# Antibody variants against 5-nitrosalicylic acid 1,2-dioxygenase

Target, bacterial 5-nitrosalicylic acid 1,2-dioxygenase: MMEQPVYSAQAMEAARKDEAWGSLRWLASGRIGNAEGLTLGRVLIRKGAENPRHCHPNCEELLYLMRGRLEHTLGDETYTLEAGDTLRIPKGVFHNARSTGDEDADMIVAYDSADRQFVLEQP

Starting antibody Fv, numbered sequentially along each chain: VH: QVQLVQSGAEVKKPGASVKVSCKASGYTFLGYPINWVRQAPRQGLEWMGMIPPLFGKTRYAQKFKDRVTMTRDTSTSTVYMELSSLRSEDTAVYYCARSHEYVGSPTTLPYWGQGTLVTVSS VL: DIVMTQTPLSLSVTPGQPASISCRSSESLDKGPPLPKLYWYLHKPGQPPQLLIYLVSYRFSGVPDRFSGSGSGTDFTLKISRVEAEDVGVYYCMQGTEYPVTFGGGTKVEIK

Backbone model:
């Protein structure tokens, strides 16, 4: 179990991962050692950018958009999200998001596994 | 670019300890666990354990649990593996390896250090 | 601990011919998630191991499409459709389904 239940925003910022398209903060996961059953992350996609198409074979994803606007692919379909919307991404469905608003898209993502699998779409 | 640079070869006597370093660069050190894997001469690869550097919560293979200590120094982006009570069968090349951010799972290890030969001889 | 057994121990292959390497685990790797944590590495002399295949069948970035992985349960296979000179080395399977992470004993591939 966890040794301490409160994990500071400062620690999560120090571990922020910057990408060409934005950034990721893993807030809880088995990978960083503070969760046993879930993964929680905060994702920023810069205005006009998009992340790569991928899927999670072992877990469902919930995405809550706090700020911005997304064109989010899900299989062969595309959905528009506005701030306050929630998207459910089933296991194994390839998806990505493009930030299409007038500010960076800022979102919380949750997975029902502490050890989420990640597979990039291959041509 | 991701680099893991390990300390140099060591020669030790049985009963001594060795501490191998793995200095990380080209990525956010705190975001990725470091694993340690060794290979004895003419043998396969053997996982020893791992340390996630953010909170330092280690996991060790049972075989090594009583003799291995993995630590990190966040100010120098360096992970250490210390193996005590050395025996001749601990002669091996010791590798550090980093998990991937996205791809696979925490046991997906695409990035490896160059290896450190530890020789234990009387 | 899950024991990983590879066959054959060595292969001598004419360039351009296929190769197939088998990996068997002492326990099923089908433990909940749809994709077992089964990996393939190539270890060339003087270099650290290279990741080829993750989660049974997915090629890591930069790995040529002549490499393919398959399998489930306890039986897994790495295939090389056309072996090239650069493919020489020792191939290892690895499981990450259950700690400790364990590797197969290796399969040496060489060109004749």
């Amino acid at each position: 179990m966890m040794e301490q239940p409160v994990y500071s925003a400062q620690a999560m910022e120090a571990a922020r991962k910057d990408e060409a398209w934005g950034s990721l903060r893993w807030l809880a996961s088995g990978r960083i050692g503070n969760a046993e059953g879930l993964t929680l992350g905060r994702v920023l996609i810069r205005k006009g950018a998009e992340n790569p198409r991928h899927c999670h074979p072992n877990c469902e994803e919930l995405l809550y958009l706090m700020r911005g606007r997304l064109e989010h692919t899900l299989g062969d379909e595309t959905y528009t999200l506005e701030a306050g919307d929630t998207l459910r991404i089933p296991k194994g469905v390839f998806h990505n998001a493009r930030s299409t608003g007038d500010e960076d898209a800022d979102m919380i993502v949750a997975y029902d596994s502490a050890d989420r699998q990640f597979v990039l779409e291959q041509p | 670019q991701v680099q893991l640079v390990q300390s140099g070869a060591e020669v030790k006597k049985p009963g001594a300890s060795v501490k191998v370093s793995c200095k990380a660069s080209g990525y956010t050190f705190l975001g990725y666990p470091i694993n340690w894997v060794r290979q004895a001469p003419r043998q396969g690869l053997e996982w020893m354990g791992m340390i996630p550097p953010l909170f330092g919560k280690t996991r060790y293979a049972q075989k090594f649990k009583d003799r291995v200590t993995m630590t990190r120094d966040t100010s120098t982006s360096t992970v250490y593996m210390e193996l005590s009570s050395l025996r001749s069968e601990d002669t091996a090349v010791y590798y550090c390896a980093r998990s991937h951010e996205y791809v696979g799972s925490p046991t997906t290890l695409p990035y490896w250090g160059q290896g450190t030969l530890v020789t234990v001889s009387s | 601990d899950i024991v990983m057994t590879q066959t054959p121990l060595s292969l001598s292959v004419t360039p351009g011919q296929p190769a197939s390497i088998s990996c068997r685990s002492s326990e099923s790797l089908d433990k909940g998630p749809p994709l077992p944590k089964l990996y393939w590495y190539l270890h060339k002399p003087g270099q650290p191991p290279q990741l080829l295949i993750y989660l049974v069948s997915y090629r890591f970035s930069g790995v040529p499409d002549r490499f393919s992985g398959s399998g489930s349960g306890t039986d897994f296979t790495l295939k090389i459709s056309r072996v090239e000179a650069e493919d020489v080395g020792v191939y290892y399977c690895m499981q990450g389904t259950e700690y400790p992470v364990t590797f197969g004993g290796g399969t040496k591939v060489e060109i004749k």

Every structure and effect described here rests on a computed prediction of the interface, not on measurement.

## Step 1: heavy-chain Glu101→Asp

Glu101→Asp, in CDR-H3, leaves computed binding about level with the start, which remains the running best. Glutamate forms a salt bridge with target Lys17 and a hydrogen bond with target Trp26. The shorter aspartate loses Trp26 but keeps the bridge and adds a backbone hydrogen bond to target Arg31, which may compensate.

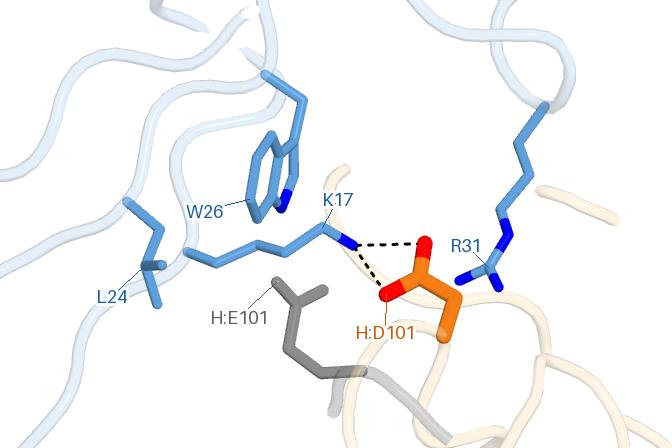
Heavy-chain Glu101→Asp, with the old side chain gray, the new one orange, and target Lys17, Trp26 and Arg31 blue. Only one of the repeated predictions is pictured each time, with dashes for its possible hydrogen bonds; the discussion ignores those that don't recur across predictions.

## Step 2: heavy-chain Glu101→Val

Glu101→Val is predicted to impair binding. Valine has no carboxylate to offer target Lys17 or Trp26, a likely cause, although the variant cannot be placed reliably enough to read its contacts.

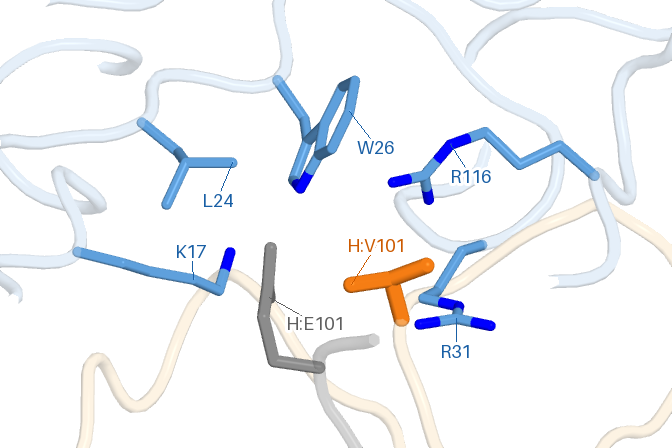
Heavy-chain Glu101→Val laid onto the earlier design's pose, near target Lys17, Trp26 and Arg31.

## Step 3: heavy-chain Tyr32→Asp

With Tyr32→Asp, in CDR-H1, predicted affinity increases greatly, and this variant becomes the running best. Tyrosine only rests against target Lys17, whereas aspartate forms salt bridges with both Lys17 and Arg31. A negative charge appears to suit this basic patch. Heavy-chain Phe55 also gains a backbone hydrogen bond with target Ile32.

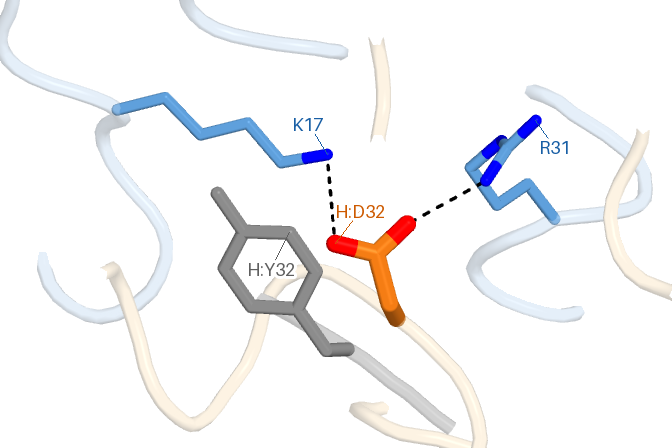
Heavy-chain Tyr32→Asp beside target Lys17 and Arg31.

## Step 4: heavy-chain Glu101→Ile

Computed binding goes down sharply with Glu101→Ile. In the running best, glutamate pairs with target Lys17, Arg31 and Arg116 and hydrogen-bonds to Trp26. The variant's placement is uncertain, but isoleucine, like valine, can make none of these side-chain bonds, suggesting that the acid matters.

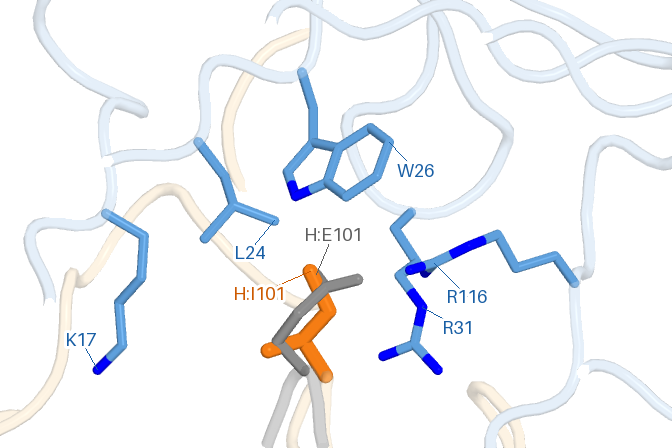
Heavy-chain Glu101→Ile with target Lys17, Trp26, Arg31 and Arg116.

## Step 5: heavy-chain Val103→Met

The CDR-H3 variant Val103→Met is a poorer predicted binder. Both residues merely graze target Phe118, so local contacts do not explain the drop. Shifts elsewhere may contribute, including loss of the backbone bond between heavy-chain Phe55 and target Ile32.

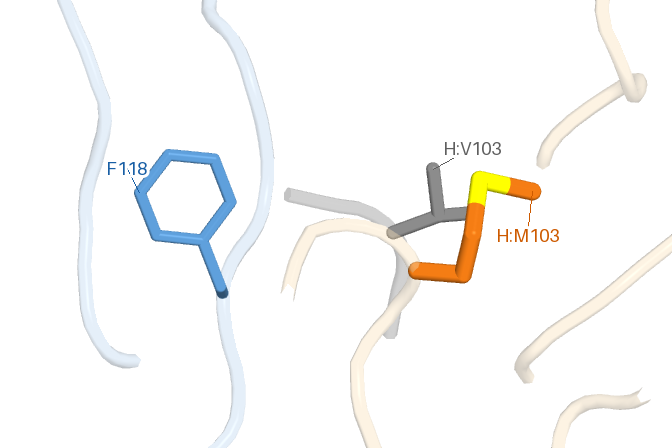
Heavy-chain Val103→Met near target Phe118.

## Step 6: heavy-chain Tyr102→Asn

Predicted affinity decreases with Tyr102→Asn, also in CDR-H3. Tyrosine hydrogen-bonds to target Glu19 and lies against Glu19, Leu24 and Phe118. Asparagine retains the hydrogen bond and the Phe118 contact but gives up the other packing, which suggests that the large ring itself contributes.

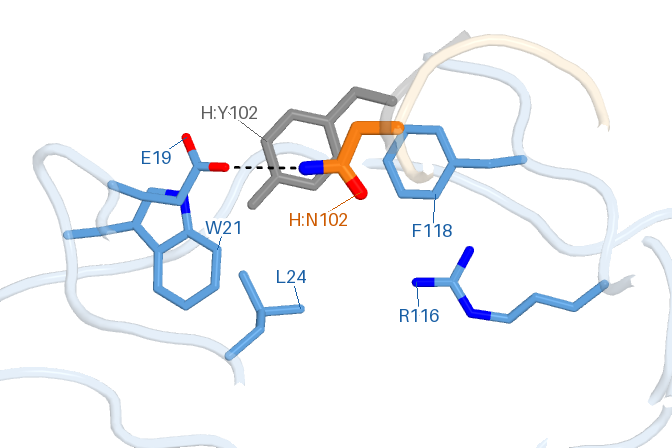
Heavy-chain Tyr102→Asn among target Glu19, Leu24 and Phe118.

## Step 7: heavy-chain Asp32→Lys

Asp32→Lys is predicted to impair binding. The salt bridges to target Lys17 and Arg31 disappear, and the positively charged lysine finds no stable partner. New backbone hydrogen bonds from CDR-H3 to Arg31 apparently cannot make up the loss.

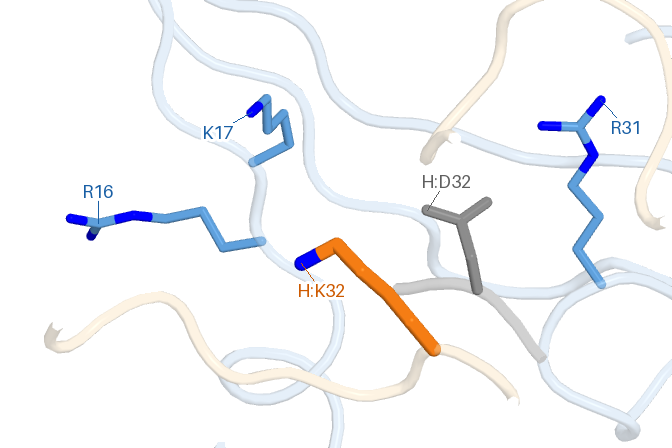
Heavy-chain Asp32→Lys with target Arg16, Lys17 and Arg31.

## Step 8: heavy-chain Asp32→Ile

Computed binding goes down with Asp32→Ile. Isoleucine loses both salt bridges and makes no lasting target contact. Since a neutral residue also falls short, the missing negative charge is a simpler explanation for both steps than repulsion alone.

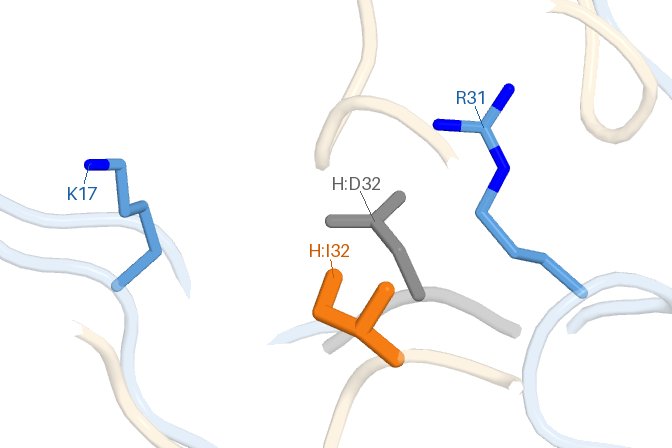
Heavy-chain Asp32→Ile beside target Lys17 and Arg31.

## Step 9: heavy-chain Tyr102→Ser

Tyr102→Ser gives a poorer predicted binder. Serine still touches target Phe118 but loses Glu19 and Leu24. Like tyrosine it carries a hydroxyl, but probably on too short a side chain to make the same hydrogen bond.

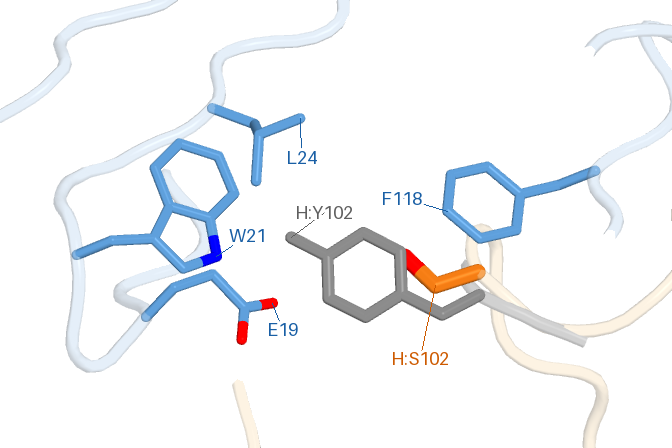
Heavy-chain Tyr102→Ser among target Glu19, Leu24 and Phe118.

## Step 10: heavy-chain Tyr102→His

With Tyr102→His, predicted affinity decreases. Histidine keeps only the contact with target Phe118, so a smaller aromatic ring seems insufficient. All three replacements lose the packing against target Glu19 and Leu24, pointing to the value of tyrosine's size and reach.

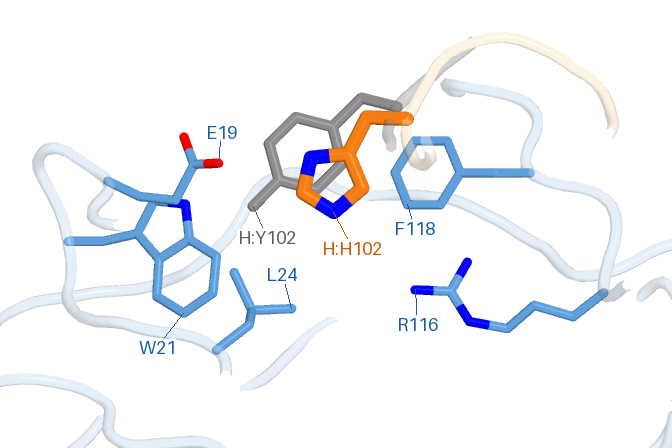
Heavy-chain Tyr102→His with target Glu19, Leu24 and Phe118.

## Step 11: heavy-chain Pro106→Ile

Pro106→Ile, in CDR-H3, is predicted to improve binding and joins Asp32 in the running best. Isoleucine preserves the packing against target Arg31 and Asp115 and adds a backbone hydrogen bond to Asp115. Proline lacks an amide hydrogen, so replacing it plausibly supplies the donor. Neighbouring heavy-chain Ser105 also gains a hydrogen bond to Asp115.

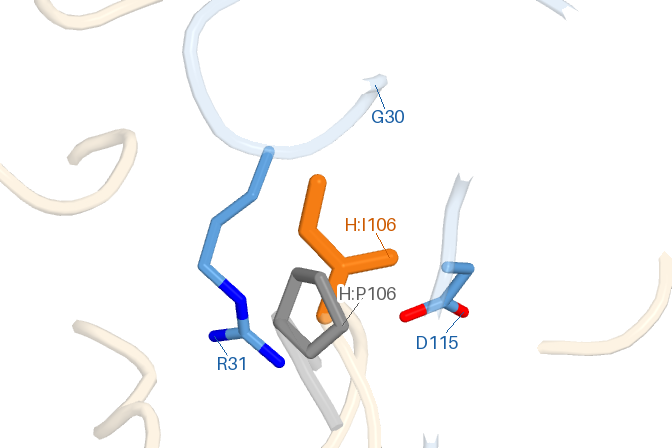
Heavy-chain Pro106→Ile near target Gly30, Arg31 and Asp115.

## Step 12: light-chain Pro34→Gly

Computed binding goes up substantially with Pro34→Gly, in CDR-L1, and the edit is carried forward. Proline sits against target Asn58, while glycine only brushes Pro57, Asn58 and Gln117. Elsewhere, heavy-chain Pro53 meets target Arg31 and heavy-chain Ser105 loses its new bond. These contacts do not explain so large a gain; a more flexible loop may let the antibody settle better.

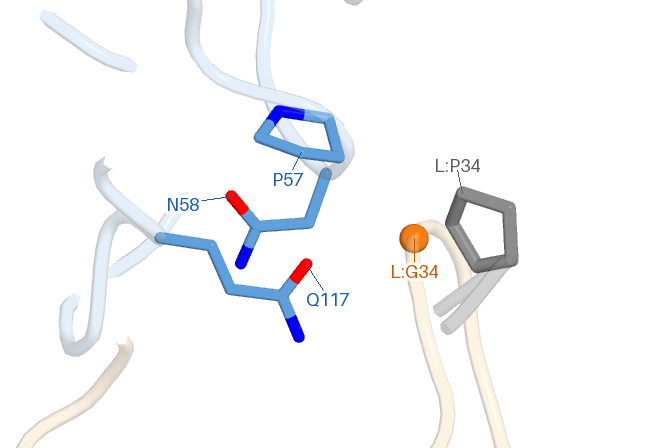
Light-chain Pro34→Gly with target Pro57, Asn58 and Gln117.

## Step 13: heavy-chain Gly104→Tyr

The CDR-H3 variant Gly104→Tyr is a much poorer predicted binder. The backbone hydrogen bond with target Phe118 survives, but the ring adds no packing, and heavy-chain Pro53 loses contact with target Arg31 and Ile32. The added bulk may shift how the antibody sits.

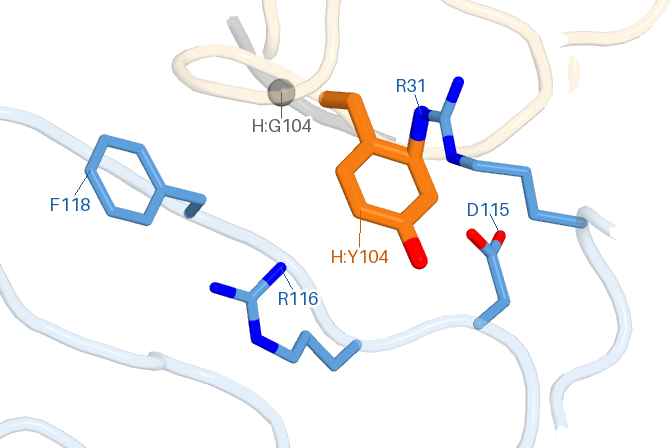
Heavy-chain Gly104→Tyr among target Arg31, Asp115, Arg116 and Phe118.

## Step 14: heavy-chain Glu101→Asp

On the present running best, Glu101→Asp leaves predicted affinity essentially unchanged and is not kept. Aspartate holds both target Lys17 and Trp26 this time, and trades a salt bridge with Arg116 for one with Arg31. In both backgrounds, charge seems to matter more than side-chain length.

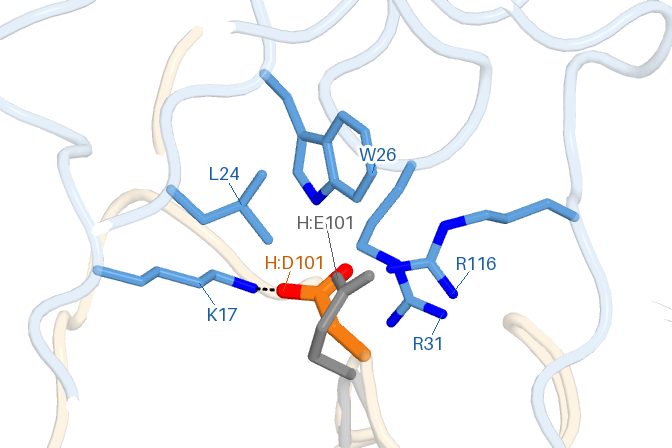
Heavy-chain Glu101→Asp with target Lys17, Trp26, Arg31 and Arg116.

## Step 15: heavy-chain Gly104→Phe

Gly104→Phe is predicted to impair binding severely. Phenylalanine loses the backbone bond with target Phe118 and only skims the nearby surface, while heavy-chain Pro53 again loses its contacts. Tyrosine keeps that bond and still fares badly, so bulk, or the loss of glycine's backbone freedom, is the likelier shared cause.

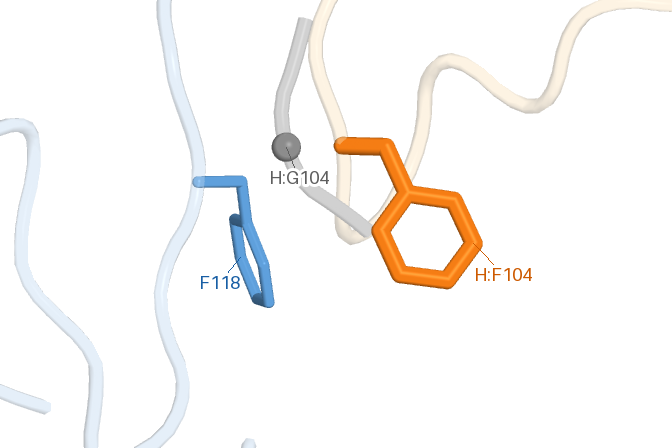
Heavy-chain Gly104→Phe beside target Phe118.

## Step 16: light-chain Pro33→Gly

Computed binding holds about steady with Pro33→Gly, in CDR-L1, and the running best stands. Packing against target Asn58 fades to a glancing touch, so that contact probably contributes little. The benefit of glycine at light-chain position 34 does not extend to its neighbour.

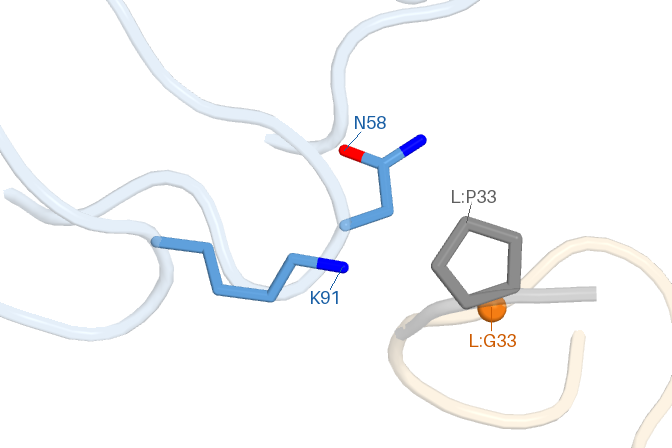
Light-chain Pro33→Gly near target Asn58 and Lys91.

## Heavy-chain Tyr32→Asp + heavy-chain Pro106→Ile + light-chain Pro34→Gly

The overall best design carries these three edits. It is a far better predicted binder than the start, and its interface is modelled with confidence.

Final sequence: VH: QVQLVQSGAEVKKPGASVKVSCKASGYTFLGDPINWVRQAPRQGLEWMGMIPPLFGKTRYAQKFKDRVTMTRDTSTSTVYMELSSLRSEDTAVYYCARSHEYVGSITTLPYWGQGTLVTVSS VL: DIVMTQTPLSLSVTPGQPASISCRSSESLDKGPGLPKLYWYLHKPGQPPQLLIYLVSYRFSGVPDRFSGSGSGTDFTLKISRVEAEDVGVYYCMQGTEYPVTFGGGTKVEIK

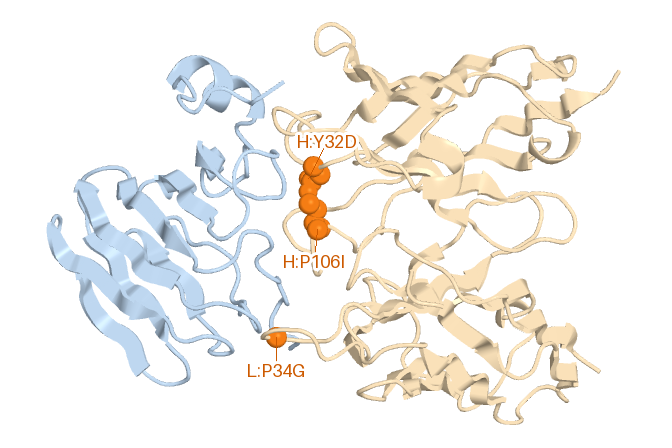
The whole final complex, with the target pale blue, the binder pale orange, and side chains that differ from the start as orange spheres.

## What this target wants from a binder

The predictions favor acidic side chains facing target Lys17, Arg31 and Arg116: aspartate at heavy-chain position 32, and glutamate or aspartate at 101. Further along CDR-H3 they favor tyrosine at 102 to span target Glu19, Leu24 and Phe118, valine over methionine at 103, and glycine at 104. At 106 they prefer isoleucine, which both packs and offers a backbone hydrogen bond to target Asp115. In the light chain, glycine is preferred to proline at 34, while either serves at 33.

Other modelled contacts are untested by edits. Heavy-chain Leu30, Leu54 and Phe55 cover a largely nonpolar surface that includes target Met12, Ala15 and Ile32, and light-chain Lys37 pairs with target Asp115.

In the heavy chain, the predictions argue against hydrophobic or positive residues at 32, hydrophobic residues at 101, smaller substitutes for Tyr102, and aromatic bulk at 104.